# Nanobody variants against the archaeal sulfur reduction protein DsrE

Target, DsrE: METTILIYATHGTYGRDDDSYGTMLMANAALAKGVPTTLLLVDDGVAMAVAGQDTSRLGLPNNLDEITDFLDLGGRLCILRGSLEERGIRKDELVEGAEVVDTGDVVDLIEGHRITLTF

Starting nanobody (VHH), numbered sequentially along the chain: EVQLVESGGGLVEAGGSLRLSCVASGLTFSNYALAWFRQVPGQEREFVSHIGRRRSRAYYADSVKGRFTISRDNAKNAMYLQMNELKPDDTAVYYCAAVRPGYGGPVRPNFYDFWGQGTQVTVSS

Predicted complex (target, then binder):
Amino acid sequence: METTILIYATHGTYGRDDDSYGTMLMANAALAKGVPTTLLLVDDGVAMAVAGQDTSRLGLPNNLDEITDFLDLGGRLCILRGSLEERGIRKDELVEGAEVVDTGDVVDLIEGHRITLTF
Amino acid sequence: EVQLVESGGGLVEAGGSLRLSCVASGLTFSNYALAWFRQVPGQEREFVSHIGRRRSRAYYADSVKGRFTISRDNAKNAMYLQMNELKPDDTAVYYCAAVRPGYGGPVRPNFYDFWGQGTQVTVSS
Repeated sequence: METTILIYATHGTYGRDDDSYGTMLMANAALAKGVPTTLLLVDDGVAMAVAGQDTSRLGLPNNLDEITDFLDLGGRLCILRGSLEERGIRKDELVEGAEVVDTGDVVDLIEGHRITLTF
Repeated sequence: EVQLVESGGGLVEAGGSLRLSCVASGLTFSNYALAWFRQVPGQEREFVSHIGRRRSRAYYADSVKGRFTISRDNAKNAMYLQMNELKPDDTAVYYCAAVRPGYGGPVRPNFYDFWGQGTQVTVSS
């Protein structure tokens, strides 16, 4: 059975917490080695997919650069609808290529991947 | 009509360098993720390198890391592969490839929608 990775990401980006940056470096390395990878953003993790992020005043790597690499490498980007609604984020505020999914889809994603990693 | 045209191949001694170019017509490279593949007769096309649309971060097969550098020049609608410290094992036909981002895997040839005709690189010992 082919190794496939689901990344279940719950943390936002920037500030003192670099989990999202490290997560994306690993995800992109997996894709570059031929491992199909899905990034599922839940809770605060949905912030990773918001378009128009600008870190020039923060001095930090821009998460959108990593997300764009992920999509360019053929990664699948899924965003939980409930988490967007809880935060007042509209689908048209997300990066192009983001797929909005519901709770039933999340279960299907977990069952459909050989490895699930939570961040 | 979409065309990707590779150039810069040739015969070179081991340890030498070559720079491959790929120029596109009929599509705008800035909208595409780009890659180099290579093929030895009787073998499947092998992934060499990948570069995304907007970032300069590039990805390489383990066999070429540190020796090859992929780049793109969107203003010239071109992609390049600088190959240093060439080895006889690098002998192959090199292909330029392009895809609009979608679900798949960048190391697989069927991920890419457009291909060049290839340029031969031969490294003599």

All structures and binding changes described here were computed predictions, not laboratory measurements.

## 1. R53->N and Y103->N

With R53->N in CDR2 and Y103->N in CDR3 installed, the nanobody was predicted to be an inferior binder to the starting design. R53 had formed a salt bridge and a backbone hydrogen bond with target D72, while Y103 had rested against target G75 and R76. The variant could not be placed reliably on the target, and the effects of the two replacements could not be separated.

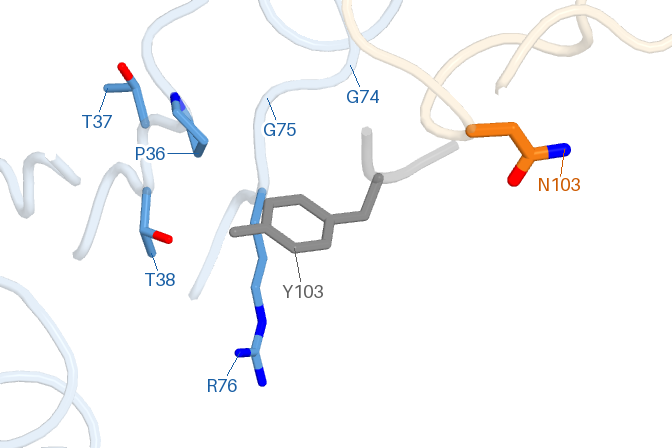
Y103->N near target P36, T38, G74 and R76, with the variant overlaid on the earlier pose (old side chain gray, new one orange, target residues blue). Only one of the repeated predictions is pictured each time, with dashes for its possible hydrogen bonds; only those that persist from model to model count as bonds in the text.

## 2. G104->A

Under the G104->A variant, interaction with the target was predicted to be disfavoured. G104 in CDR3 had shared a backbone hydrogen bond with G74 in a target loop, and no dependable binding arrangement emerged with alanine. Even a methyl group may have crowded this close approach or restricted the backbone angles it required.

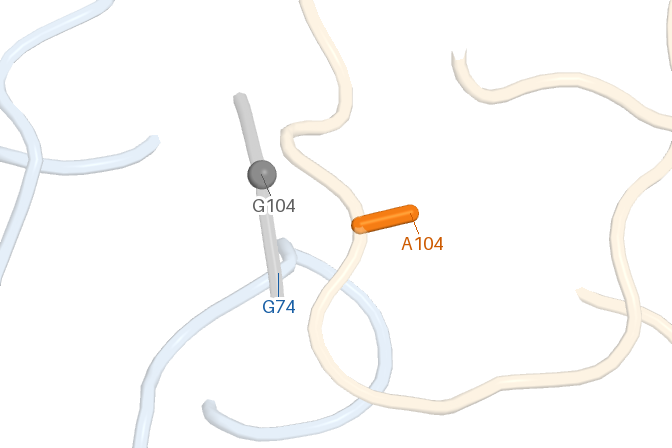
G104->A beside target G74.

## 3. G104->R

Upon G104->R, the complex was predicted to form less readily. The position of the binder again became uncertain, leaving no evidence that arginine could offer anything in place of glycine's hydrogen bond to target G74. The starting design was retained.

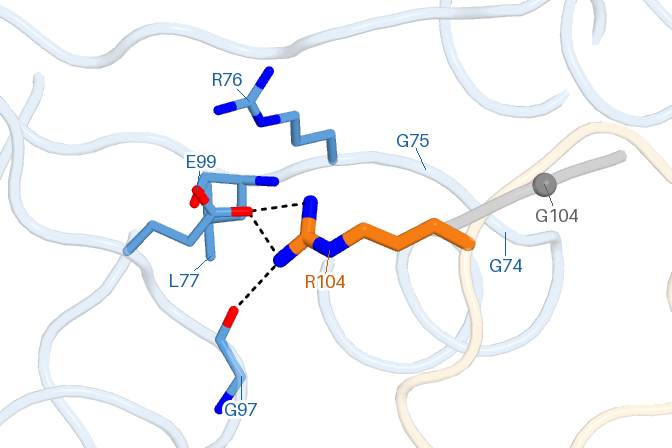
G104->R with target G74, G75, R76 and E99.

## 4. A33->N and R55->K

With A33->N in CDR1 and R55->K in CDR2, the nanobody was modelled as a poorer binder. A33 had lain against target D72, whereas R55 had only grazed target D65. Asparagine may have been too bulky beside D72, but the complex was too poorly defined to show this, and neither replacement was tested alone.

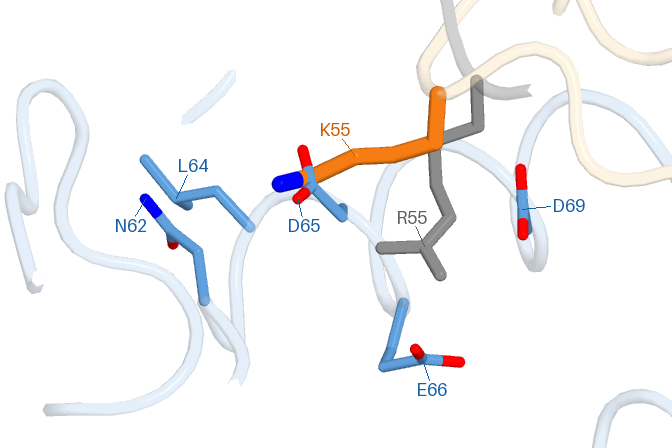
R55->K near target D65, E66 and D69, with the variant overlaid on the earlier pose.

## 5. V107->G

Under the V107->G variant, the computed interaction was favoured, and this became the best design so far. V107 in CDR3 had leaned on target G34. Glycine made no persistent contact, but the binder shifted: Y59 gained a hydrogen bond to target D69, and R53 and R54 settled against target T68 and L64, respectively.

The shift cost the R53 backbone hydrogen bond and the P101 contact with target D72, as well as Y103 packing against target R76. The benefit therefore seemed to come from letting the binder reseat itself, perhaps through a more flexible CDR3.

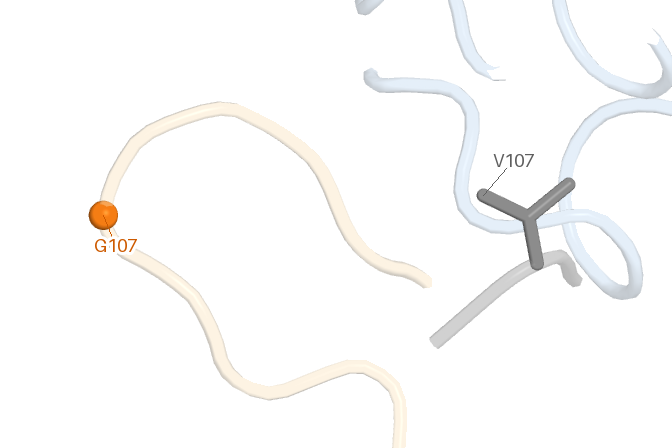
V107->G, with the old binder overlaid on the new pose and no target residue near enough to draw.

## 6. P106->A

Upon P106->A, the complex was predicted to form far more readily, and the replacement was carried forward with G107. In the preceding pose, P106 in CDR3 had held no lasting contact. A106 made backbone hydrogen bonds with target L31 and L73 and nestled against L73. Proline lacks an amide hydrogen and constrains the chain, so alanine probably helped by freeing the backbone to pair with these helical residues.

The binder moved again. R53 recovered its backbone hydrogen bond to target D72, and R55 gained packing against T68 and a salt bridge to D69. The contacts of binder A33, R53 and R54 with target D72, T68 and L64, respectively, were lost.

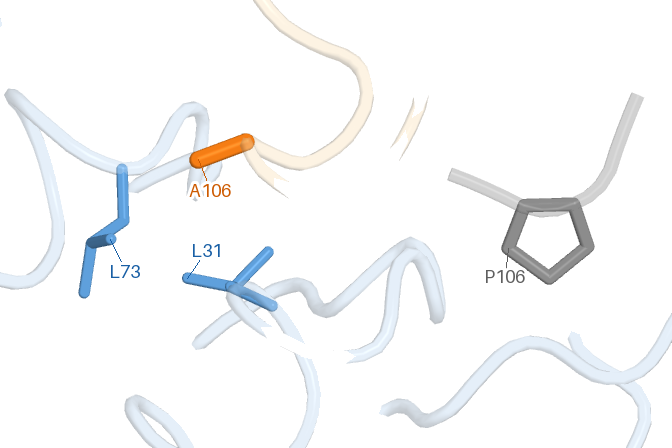
P106->A with target L31 and L73, the old binder overlaid on the new pose.

## 7. G102->S

With G102->S installed, the nanobody was predicted to be about equivalent to the best design so far, and the replacement was not kept. G102 in CDR3 had only skimmed target L71, G74 and G75, and serine merely brushed G74. Binder R55 lost its contact with target T68. This peripheral position apparently had room for a hydroxyl group but offered it no partner.

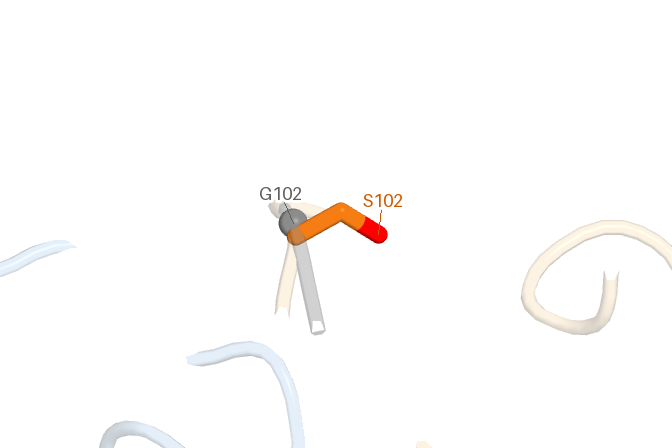
G102->S, with no target residue within drawing range.

## 8. R53->Y

Under the R53->Y variant, the modelled interaction was essentially unaffected, so R53 stayed. Tyrosine preserved the backbone hydrogen bond and packing with target D72 but could not form the salt bridge. Neighbouring binder R54 took over that pairing, while Y59 lost its hydrogen bond to target D69. The charge at position 53 thus appeared dispensable when another arginine could reach D72.

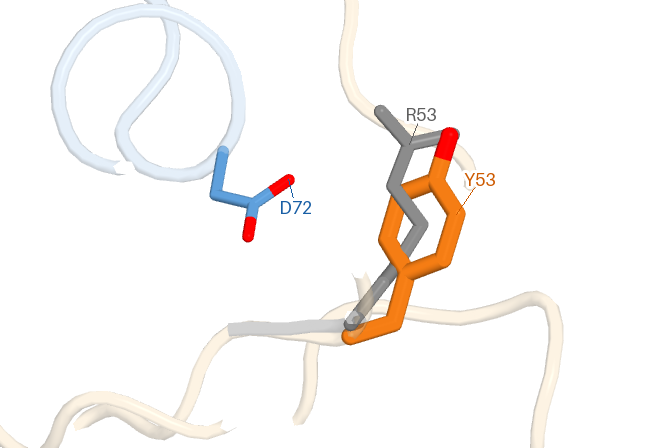
R53->Y beside target D72.

## 9. F111->L

Upon F111->L, the complex was predicted to form far less readily. F111 in CDR3 had covered target L73 and G74, and with leucine no credible placement of the binder was found. Hydrophobicity alone was evidently insufficient. The broad aromatic ring may have been needed to fill this space or to support the shape of CDR3.

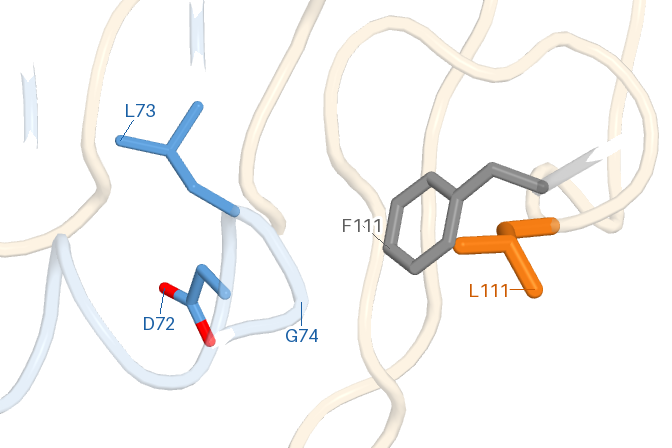
F111->L with target D72, L73 and G74.

## 10. R57->K

With R57->K, the nanobody was expected to bind about as well as the best design so far, which remained unchanged. R57 in CDR2 had formed salt bridges with target E66 and D69 and had lain against D69. Lysine kept only the E66 pairing, while binder R54 gained a salt bridge to target D72. Either positive side chain seemed to suit this acidic helix.

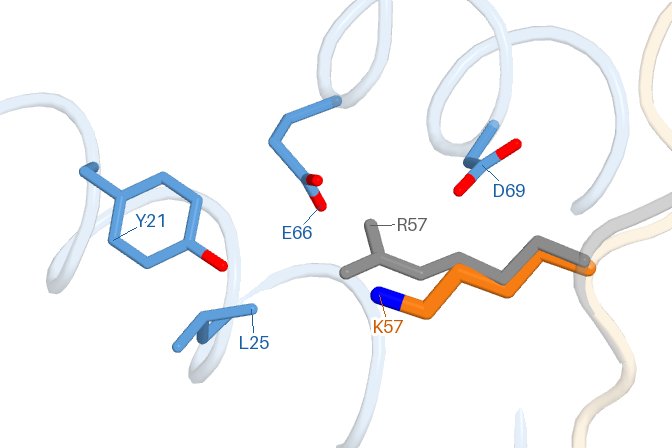
R57->K with target Y21, L25, E66 and D69.

## 11. R55->M and Y103->N

Under the variant combining R55->M and Y103->N, the predicted interaction was strongly disfavoured. R55 had stretched along target D65, T68 and D69, forming salt bridges with the aspartates and a hydrogen bond to the D65 backbone. Uncharged methionine held none of these contacts.

Y103 had packed against target strand residues R76 and E99 and hydrogen-bonded to E99, whereas the shorter asparagine kept only the R76 contact. A new hydrogen bond from binder S56 to target D69 did not compensate. Either replacement, or both, could have caused the decline.

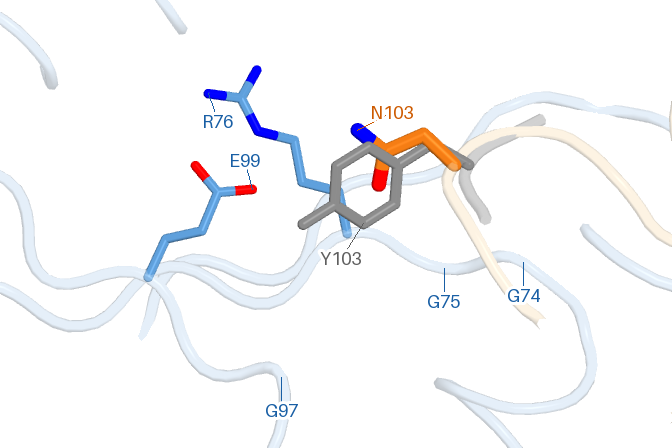
Y103->N with target G74, G75, R76 and E99.

## 12. Y59->L and G107->N

Upon Y59->L and G107->N, the complex was computed to form less readily. Y59 in CDR2 had spanned target N28, A32, D69 and L73 and hydrogen-bonded to D69, but leucine reached only A32 and L73. G107, which by this stage made backbone hydrogen bonds with target L31 and A32, gave way to an asparagine that only grazed G34.

Elsewhere, binder H50 and R55 lost packing, and binder D62 lost its salt bridge to target K33. New contacts, including a salt bridge from binder R100 to target E96, did not offset this. Both replacements removed hydrogen bonds, so neither could be singled out.

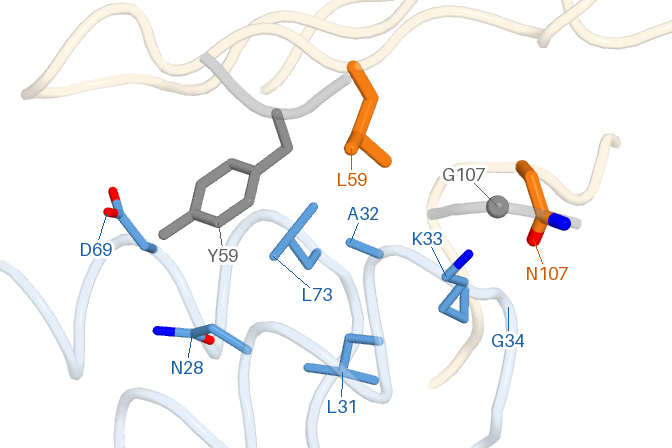
Y59->L and G107->N with target N28, L31, A32, G34, D69 and L73.

## 13. G104->Y

With G104->Y installed, the nanobody was predicted to be a far inferior binder. G104 had still been hydrogen-bonded to the backbone of target G74, and tyrosine left the complex without a well-defined arrangement. Together with the alanine and arginine variants, this suggested that the position needed glycine's small size or backbone freedom.

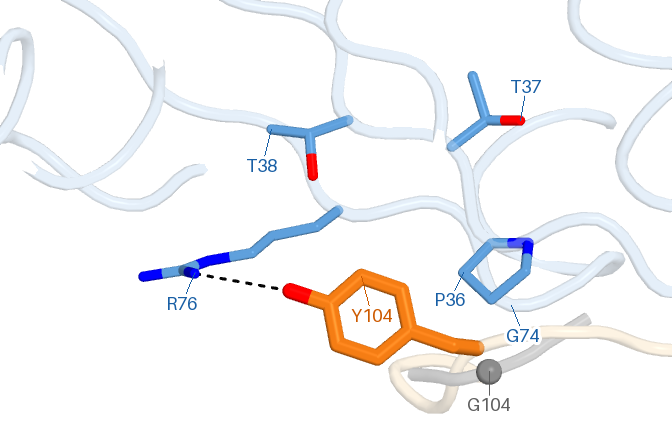
G104->Y with target P36, T37, T38, G74 and R76.

## 14. R108->A

Under the R108->A variant, the predicted interaction was largely unaffected, and the replacement was not adopted. R108 in CDR3 had formed a salt bridge with target E2, hydrogen-bonded to the G34 backbone and lain against G34 and P36. Alanine kept only a marginal contact with G34. The contacts did not explain why so large a loss mattered so little.

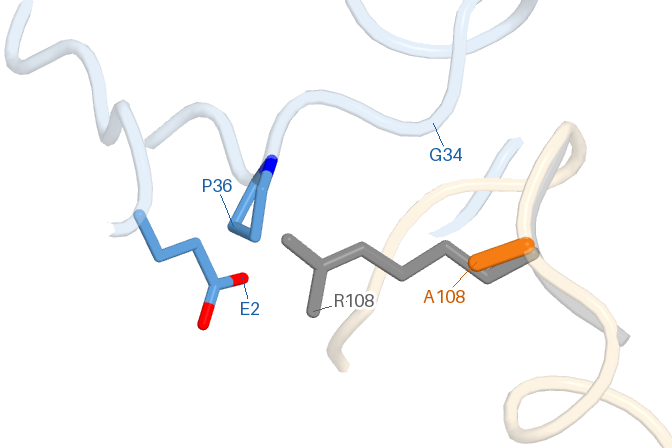
R108->A with target E2, G34 and P36.

## 15. G105->S and R108->K

Upon G105->S and R108->K, the complex was predicted to form more readily, and both replacements were kept. G105 in CDR3 had been in only faint contact with target L31, L73 and G74. Serine fitted against L31, G34, V35 and P36 and hydrogen-bonded to the G34 backbone.

K108 retained packing against target G34 but lost arginine's other contacts, while binder R54 gained a salt bridge to target D72. The new serine contacts offered a plausible explanation for the gain, although neither replacement was tested alone.

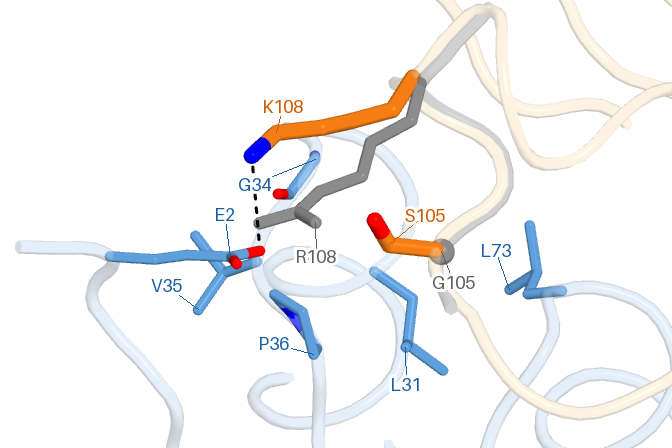
G105->S and R108->K with target E2, L31, G34, V35, P36 and L73.

## Final design and target preferences

The best design overall carried G105->S, P106->A, V107->G and R108->K. It was predicted to bind far better than the starting nanobody, with a confidently modelled interface.

Final sequence: EVQLVESGGGLVEAGGSLRLSCVASGLTFSNYALAWFRQVPGQEREFVSHIGRRRSRAYYADSVKGRFTISRDNAKNAMYLQMNELKPDDTAVYYCAAVRPGYGSAGKPNFYDFWGQGTQVTVSS

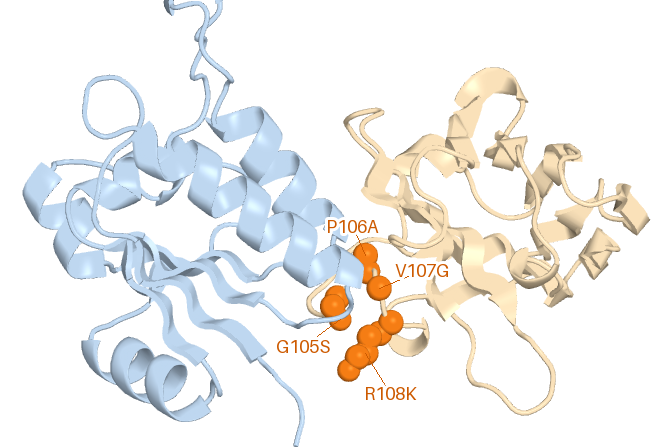
The final complex, with the target pale blue, the binder pale orange and side chains that differ from the start as orange spheres.

The predictions favoured small residues at binder positions 104 to 107, where CDR3 paired its backbone with target L31, L73 and G74. The preferred run was glycine, serine, alanine and glycine, with the serine reaching the target's G34 loop. Aromatic residues flanked this run: F111 covered target L73 and G74, Y103 reached R76 and E99, and Y59 lay across N28, A32, D69 and L73. Only the importance of F111 was tested in isolation.

The acidic target helix bearing D65, E66, D69 and D72 was matched by positive CDR2 side chains, with R55 contacting it extensively. Lysine at binder position 57, tyrosine at 53, serine at 102 and alanine at 108 were tolerated without benefit.

The predictions argued against any of the side chains tried at 104, proline at 106, valine at 107 and leucine at 111. Less certainly, because the replacements came in pairs, they also discouraged removing the charge at 55 or shortening the tyrosines at 59 and 103.